The target was the S4 domain protein.

Target sequence: MMAAWQEHIAENSKMDRIRLDKWLWAARFYKTRSLAVQEIGKGRVFVNDQAAKPSREVAAGDHITIRKEDPALQVRVVAVSGVRGPAPVARLLYEETPDSIAARERAAEMRRLAPEPALGIETGRPTKRDRRLIDQMRGKS

Starting minibinder: SESRKQFGVLIYLLAKRDPGIKKDVDQLIRAGYVTREMVEFGRRFAERLRIETTEEFFRLRREAQQ

Predicted starting complex, target first:
């Protein structure tokens, strides 16, 4: 049982690689492949925590970090595709990592709890509960 | 075809965990982007090998390639 699926999976891995720039476009992270190339060149895209070139090949199981917005988005490649399908198809090409989800949720919580001086609205000092949340977020960064 | 089998396993596992993904997969089957046979293969494969998550799938794949 294990040997048969092991051979099957290994063979599949060898056949399914695609350039990073094409994959990012197919997965709909960038509207055009040319834009993906530009953003990679600006050092905004990492593969398995390493800076990458547009020609870097990626496969299912790789982690891709995209510093398009703050906090950065991190996904695991679920499948490679050379075709840019509709959004529901593109969403099946990747899965956001738990760390990426937690970072987004932490950032959103911080915005709700800490009024920004640029907006000129203040709600007073944070409560004890709010301070624990803020300290927890800092400890994870 | 082998990459389709791996994709079938992974989308089955994703859909099992997320009802929104399940709805998308069902819609994509009706539209012809995904086949029912692909997802059914994924289900059987995952159940036979007792794989519950995409993380488990990739861990086992990594171990098999060593």
């Amino acid at each position: 049982m294990m040997a048969a699926w092991q051979e099957h999976i290994a063979e599949n891995s060898k056949m399914d690689r695609i350039r990073l720039d094409k994959w990012l476009w197919a997965a709909r992270f960038y509207k055009t492949r040319s834009l993906a190339v530009q953003e990679i060149g600006k050092g905004r895209v990492f593969v398995n925590d390493q800076a990458a070139k547009p020609s870097r090949e990626v496969a299912a199981g790789d982690h891709i970090t995209i510093r398009k917005e703050d906090p950065a988005l991190q996904v695991r490649v679920v499948a490679v595709s050379g075709v840019r399908g509709p959004a529901p198809v593109a969403r099946l090409l990747y899965e956001e990592t738990p760390d990426s989800i937690a970072a987004r949720e932490r950032a959103a919580e911080m915005r709700r709890l800490a009024p920004e001086p640029a907006l000129g609205i203040e709600t007073g000092r944070p409560t004890k509960r709010d301070r624990r949340l803020i300290d927890q977020m800092r400890g994870k960064s | 075809s082998e990459s389709r089998k791996q994709f079938g396993v992974l989308i089955y596992l994703l859909a099992k965990r997320d009802p929104g993904i399940k709805k998308d997969v069902d819609q994509l089957i009706r539209a012809g982007y995904v086949t029912r046979e692909m997802v059914e293969f994924g289900r059987r494969f995952a159940e036979r090998l007792r794989i519950e998550t995409t993380e488990e799938f990739f861990r086992l794949r990594r171990e098999a390639q060593q």

Every structure here, and every call on whether a mutation helped, hurt or left binding alone, was computed rather than measured.

The first mutant, L14→R, ranked far higher than the starting design. Leucine at this spot on binder helix 1 had rested against target V78 and E95. Arginine still lay along E95, but also hydrogen-bonded to the target backbone at R91, L92 and Y94. Backbone carbonyls are good partners for a guanidinium group, which probably explained the gain. Binder I21 also picked up target L92, and this mutant became the current lead.

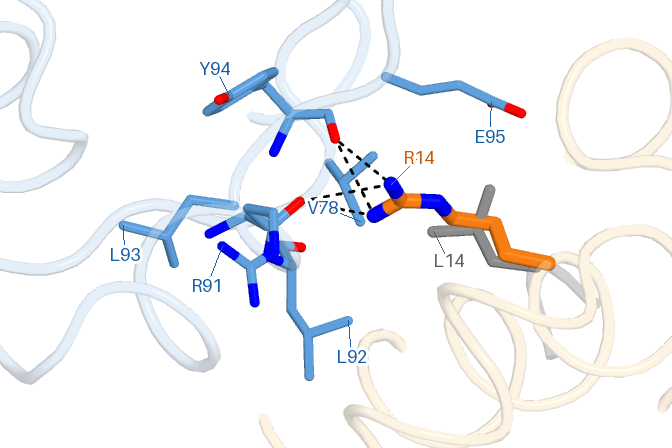
L14→R, with the old side chain in gray, the new one in orange, and target V78 and R91 through E95 in blue. Here and below, any dashes link polar atoms that lie close in one sampled model; the discussion ignores those that don't recur across predictions.

With R14→Y + Q27→Y, the modelled interaction got much weaker, and the binder could not be placed reliably. Binder Q27, on helix 2, had only grazed target P88, so losing the arginine's hydrogen bonds to the target backbone seemed the likelier cause, although the mutations were not tested separately.

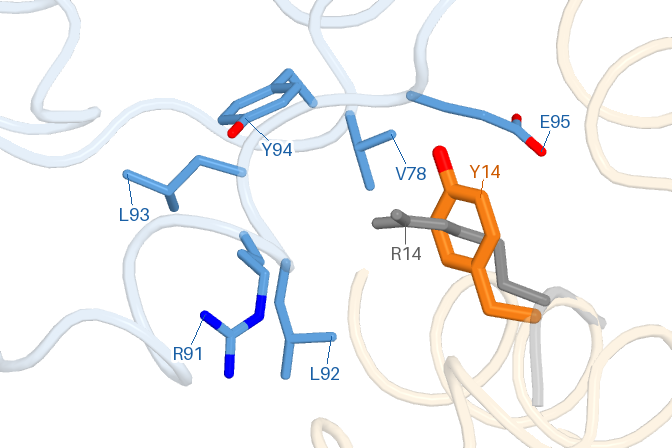
R14→Y laid onto the earlier pose, beside target V78 and R91 through E95.

E2→S, at the start of helix 1, was predicted to be tolerated. The glutamate had hydrogen-bonded to target H8 and contacted N12, whereas serine sat against target E11. Other contacts rearranged, with binder F41 and F45 now reaching target H8, which may have compensated. With no net gain, the current lead kept E2.

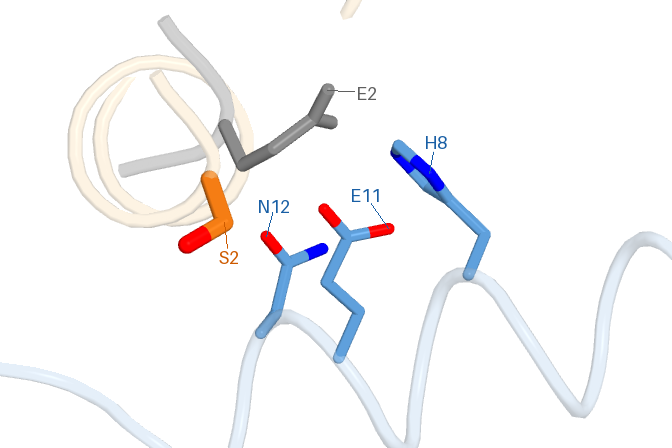
E2→S with target H8, E11 and N12.

Computed binding went down sharply with I21→F on helix 2. Isoleucine had leaned on target L92, and the mutant gave no trustworthy complex. A rigid aromatic ring may have been too large for that space.

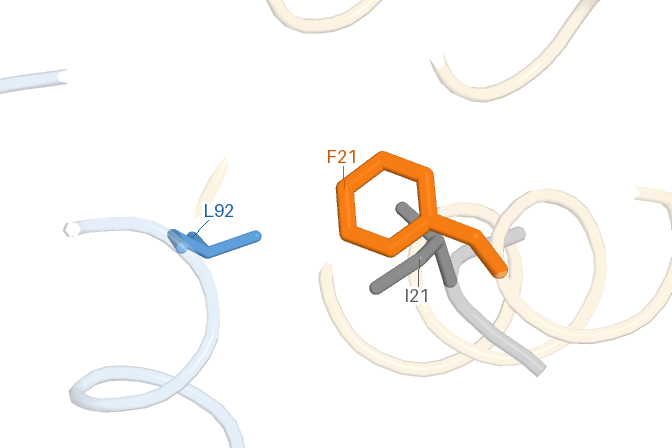
I21→F next to target L92.

F58→N, on helix 4, made a far poorer predicted binder. The phenyl ring had covered target A60, G61 and R76, and with asparagine the binder's position became uncertain. A small polar amide presumably could not replace a broad nonpolar face.

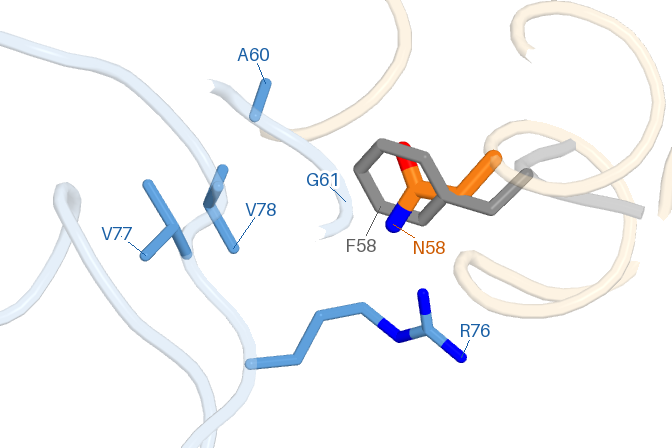
F58→N superposed on the earlier pose, with target A60, G61 and R76 through V78.

A64→L, near the end of helix 4, was predicted to be very damaging. Alanine had sat against target Q6. Crowding by the larger leucine was one possibility, but there was no dependable model of the complex in which to check it.

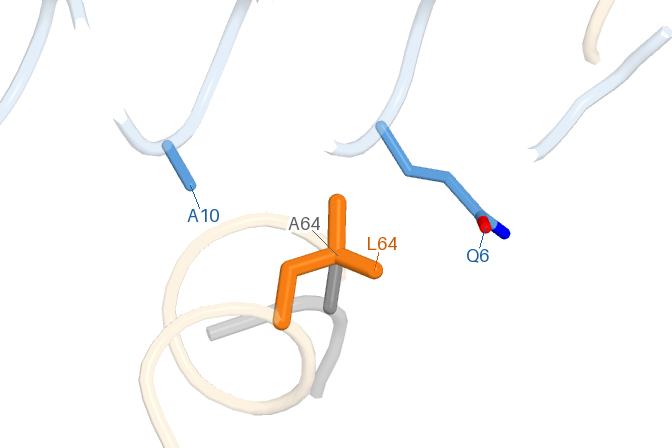
A64→L near target Q6 and A10.

R61→Y ranked far below the current lead. This helix 4 arginine had lain against target I9 and S13 while hydrogen-bonding to the backbone of target A60. The mutant found no convincing binding mode, perhaps because tyrosine lacks the flexible reach to do both jobs.

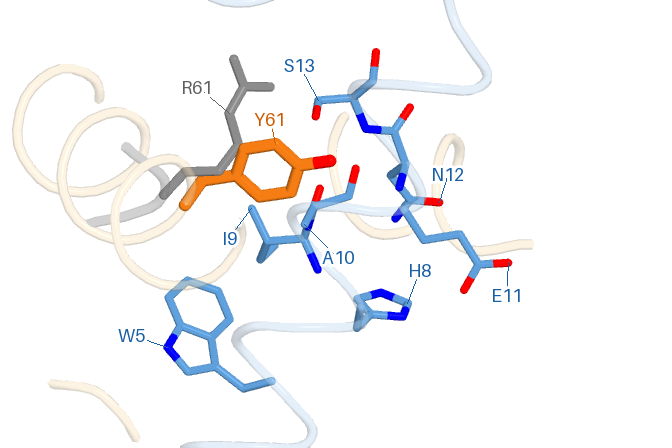
R61→Y laid onto the earlier pose, with target W5 and H8 through S13.

The modelled interaction also got much weaker with F58→Y. The ring stayed on target G61 and R76 but lost A60, and a new salt bridge from binder E55 to target R76 did not make up the difference. Since tyrosine adds only a hydroxyl, the site appeared to have little room for extra bulk or polarity.

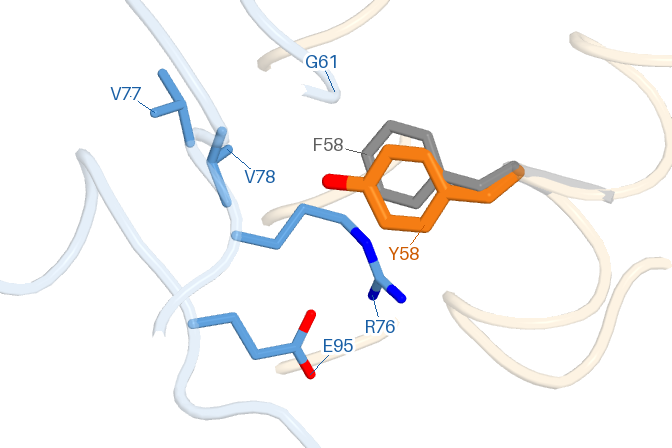
F58→Y with target G61, R76 through V78 and E95, the old binder laid onto the new pose.

T54→N, early in helix 4, lowered computed binding. Both side chains hydrogen-bonded to target E95, but only threonine also nestled against it. That suggested the fit of the branched side chain mattered along with its hydroxyl.

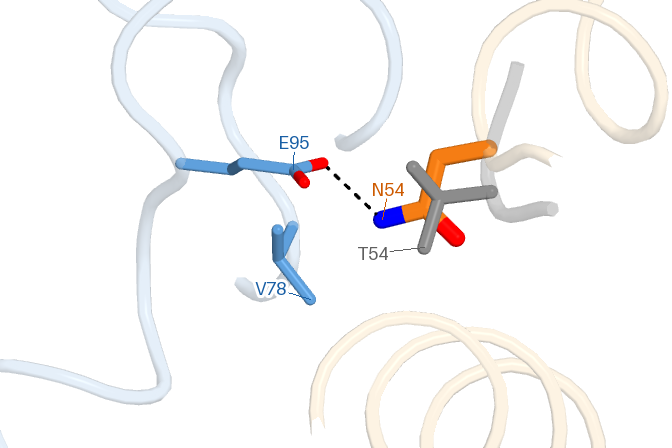
T54→N beside target V78 and E95.

The double mutant L49→N + L60→T was a better predicted binder and became the current lead. Binder L49, on helix 3, had rested on target W5, which binder L60, on helix 4, had only brushed. Neither replacement made a lasting contact with the target, so the contacts did not explain the gain, and neither mutation could be credited alone.

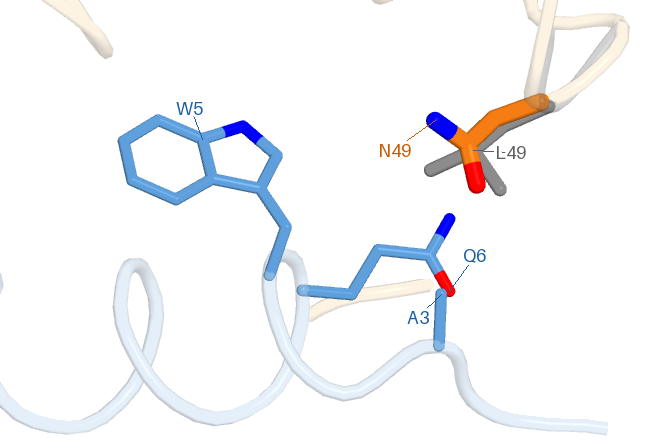
L49→N with target A3, W5 and Q6.

Q6→R, on binder helix 1, left computed binding about where it was. Glutamine had skimmed target A60 and V78. Arginine settled more fully against A60, and binder S3 gained a hydrogen bond to the backbone of target M15. These additions apparently counted for little, and the mutation was not kept.

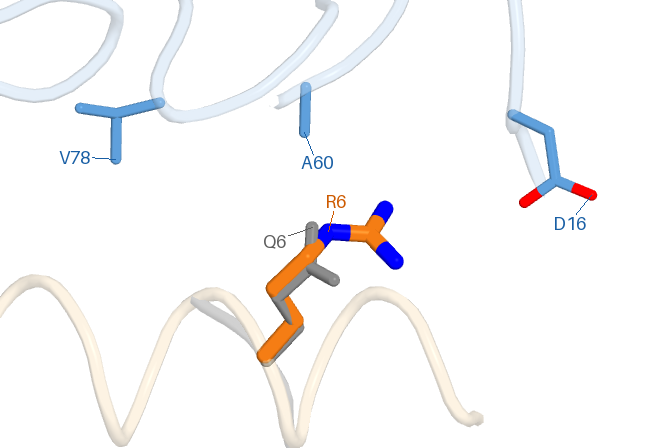
Q6→R near target D16, A60 and V78, with the old binder superposed on the new pose.

L10→M, a turn further along helix 1, ranked far lower. Either side chain contacted target V78, but the mutant also brought binder R62 close to the like-charged target R76. That repulsion, or the cost of ordering a flexible methionine, may have contributed, though neither clearly accounted for so large a drop.

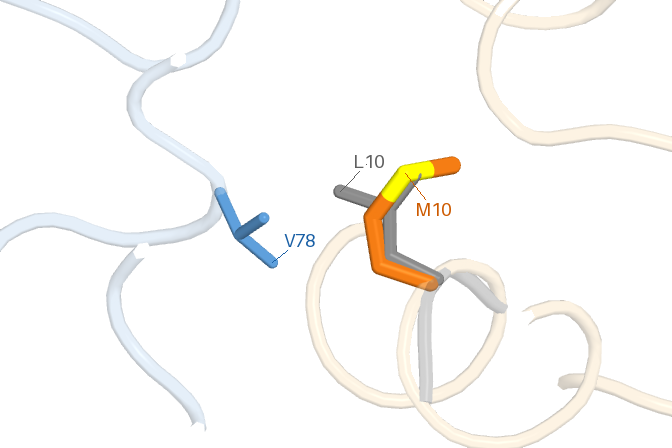
L10→M against target V78, the old binder laid onto the new pose.

I11→Y + L28→F was predicted to be highly damaging. On helix 1, tyrosine kept the isoleucine's contact with target L92. On helix 2, phenylalanine kept target P88 and L92 but lost V89. Binder I21 and V25 both came away from L92, as though the larger rings had propped the hydrophobic cluster open, but the blame could not be assigned to either one.

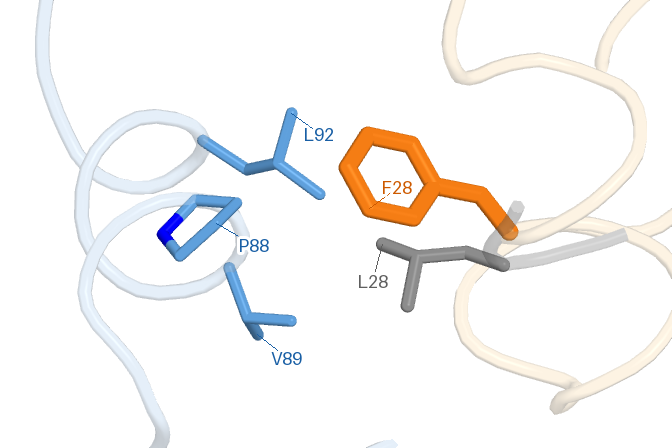
L28→F with target P88, V89 and L92, the old binder overlaid on the new pose.

Computed binding fell steeply with K5→Y + D24→Y. Binder position 5, on helix 1, went from no regular contact to a glancing one with target W5. On helix 2, D24's salt bridge to target R91 gave way to a tyrosine that hydrogen-bonded to R91 and lay against it and P88. The binder also shifted, bringing its R62 near target R76. Poorer electrostatics was a plausible cause, with the two mutations' shares unresolved.

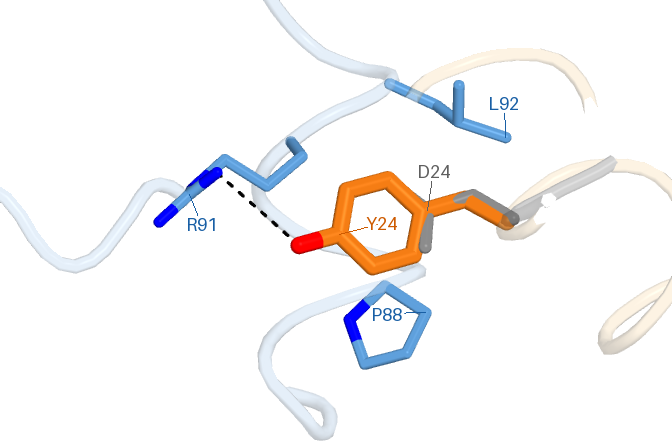
D24→Y beside target P88, R91 and L92, the old binder laid onto the new pose.

D24→S on its own gave a poorer predicted binder. Serine still hydrogen-bonded to target R91, and binder I21 gained a contact with that arginine, but the salt bridge was gone. Together with the tyrosine mutant, this suggested that a neutral hydrogen bond was no substitute for a negative charge here.

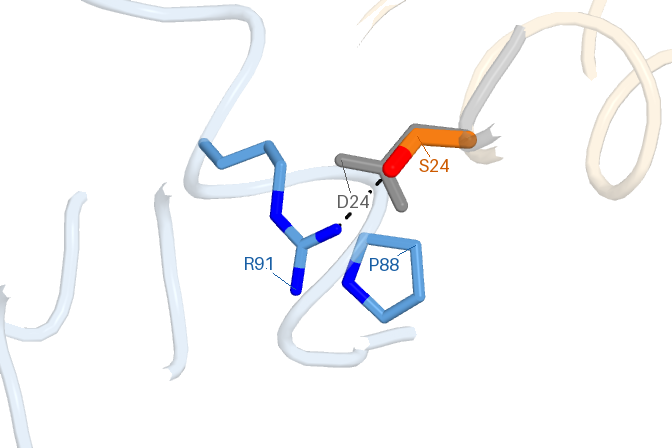
D24→S with target P88 and R91, the old binder superposed on the new pose.

With R61→W, the modelled interaction got weaker. Tryptophan traded the hydrogen bond to the target's A60 backbone for nonpolar contact with target I9 and M15. The binder moved, and its Q6, F45 and N49 met target M15, H8 and W5, respectively. The new contacts seemingly did not repay the lost bond or the change in seating.

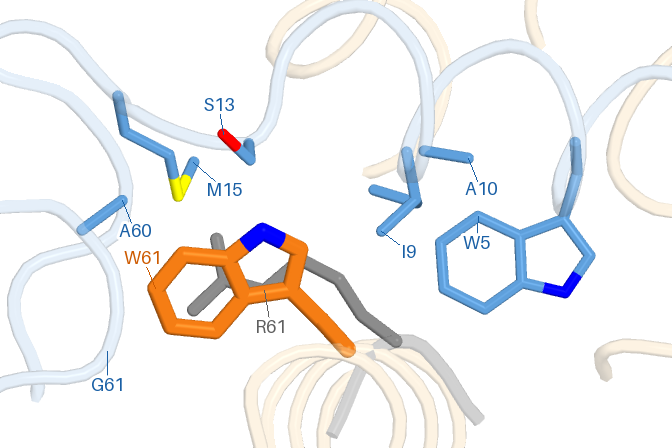
R61→W among target W5, I9, S13, M15 and A60.

R61→Y, now in the background carrying L49→N + L60→T, ranked lower than the current lead. The hydrogen bond to the backbone of target A60 disappeared, and tyrosine found no consistent partner. Neither aromatic residue had reproduced that bond, which may have been why arginine fared better.

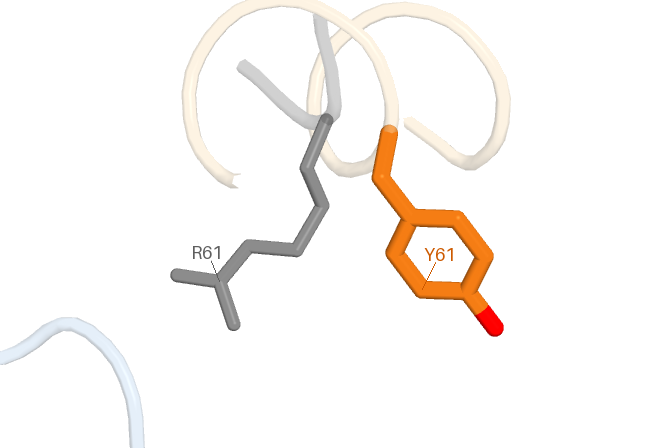
R61→Y with the old binder laid onto the new pose and no target residue near enough to draw.

A64→V was predicted to be neutral and was not carried forward. In this background, neither alanine nor valine held a contact with the target, although binder F7 gained one with target V78. The contrast with leucine could have reflected either valine's smaller size or the changed background.

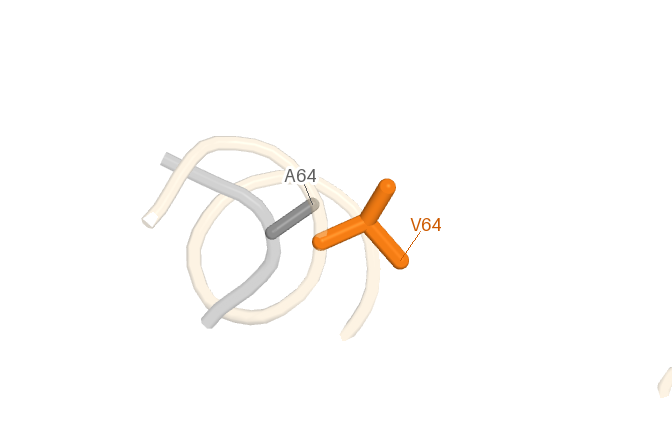
A64→V with the old binder overlaid on the new pose and no target residue within drawing range.

L28→A strengthened the modelled interaction and was kept. The helix 2 leucine had pressed against target P88, V89 and L92, while alanine only just reached the latter two. Binder I21 lost target L92, but binder F7 gained target V78, binder D24 gained target L92, and the binder's loop residue Y33 gained target G85. Trimming the side chain may have let the surrounding surface seat better.

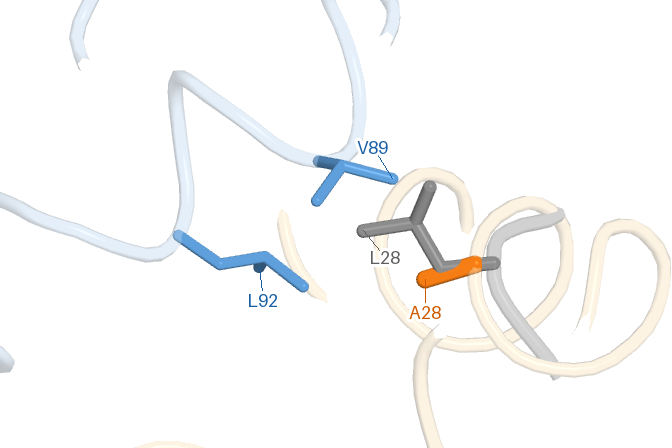
L28→A near target V89 and L92, the old binder laid onto the new pose.

The best design overall therefore carried L14→R + L28→A + L49→N + L60→T. It ranked far higher than the start, and its interface was predicted with confidence.

Final sequence: SESRKQFGVLIYLRAKRDPGIKKDVDQAIRAGYVTREMVEFGRRFAERNRIETTEEFFRTRREAQQ

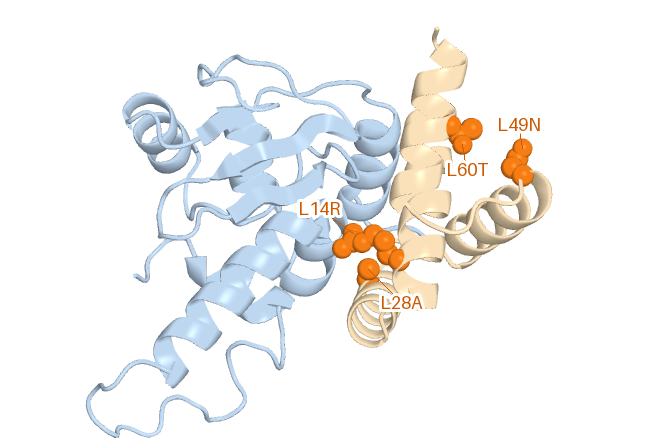
The whole final complex, with the target in pale blue, the binder in pale orange and side chains that differ from the start as orange spheres.

Against this target, the predictions favored a closely fitted hydrophobic patch over target V78 and L92, supplied by binder F7, L10, I11 and V25, with binder Y33 spanning target W5, I9, G85, P86 and V89. They preferred an unsubstituted phenyl ring at binder 58, over target A60, G61 and R76, and a small alanine at binder 28. The polar pair N49 and T60 on the binder did better than two leucines, for reasons the contacts left open.

Around that patch, the models favored specific polar partners. The clearest was arginine at binder 14, reaching the target backbone at R91, L92 and Y94. Aspartate at binder 24 suited target R91, and threonine at binder 54 suited target E95. Arginine also outranked aromatics at binder 61, although it was not among the final model's contacts. The changes to avoid, by these predictions, were neutralizing binder D24, putting methionine at binder 10, adding polarity at binder 58, going as large as leucine at binder 64, and crowding new aromatic rings around target L92.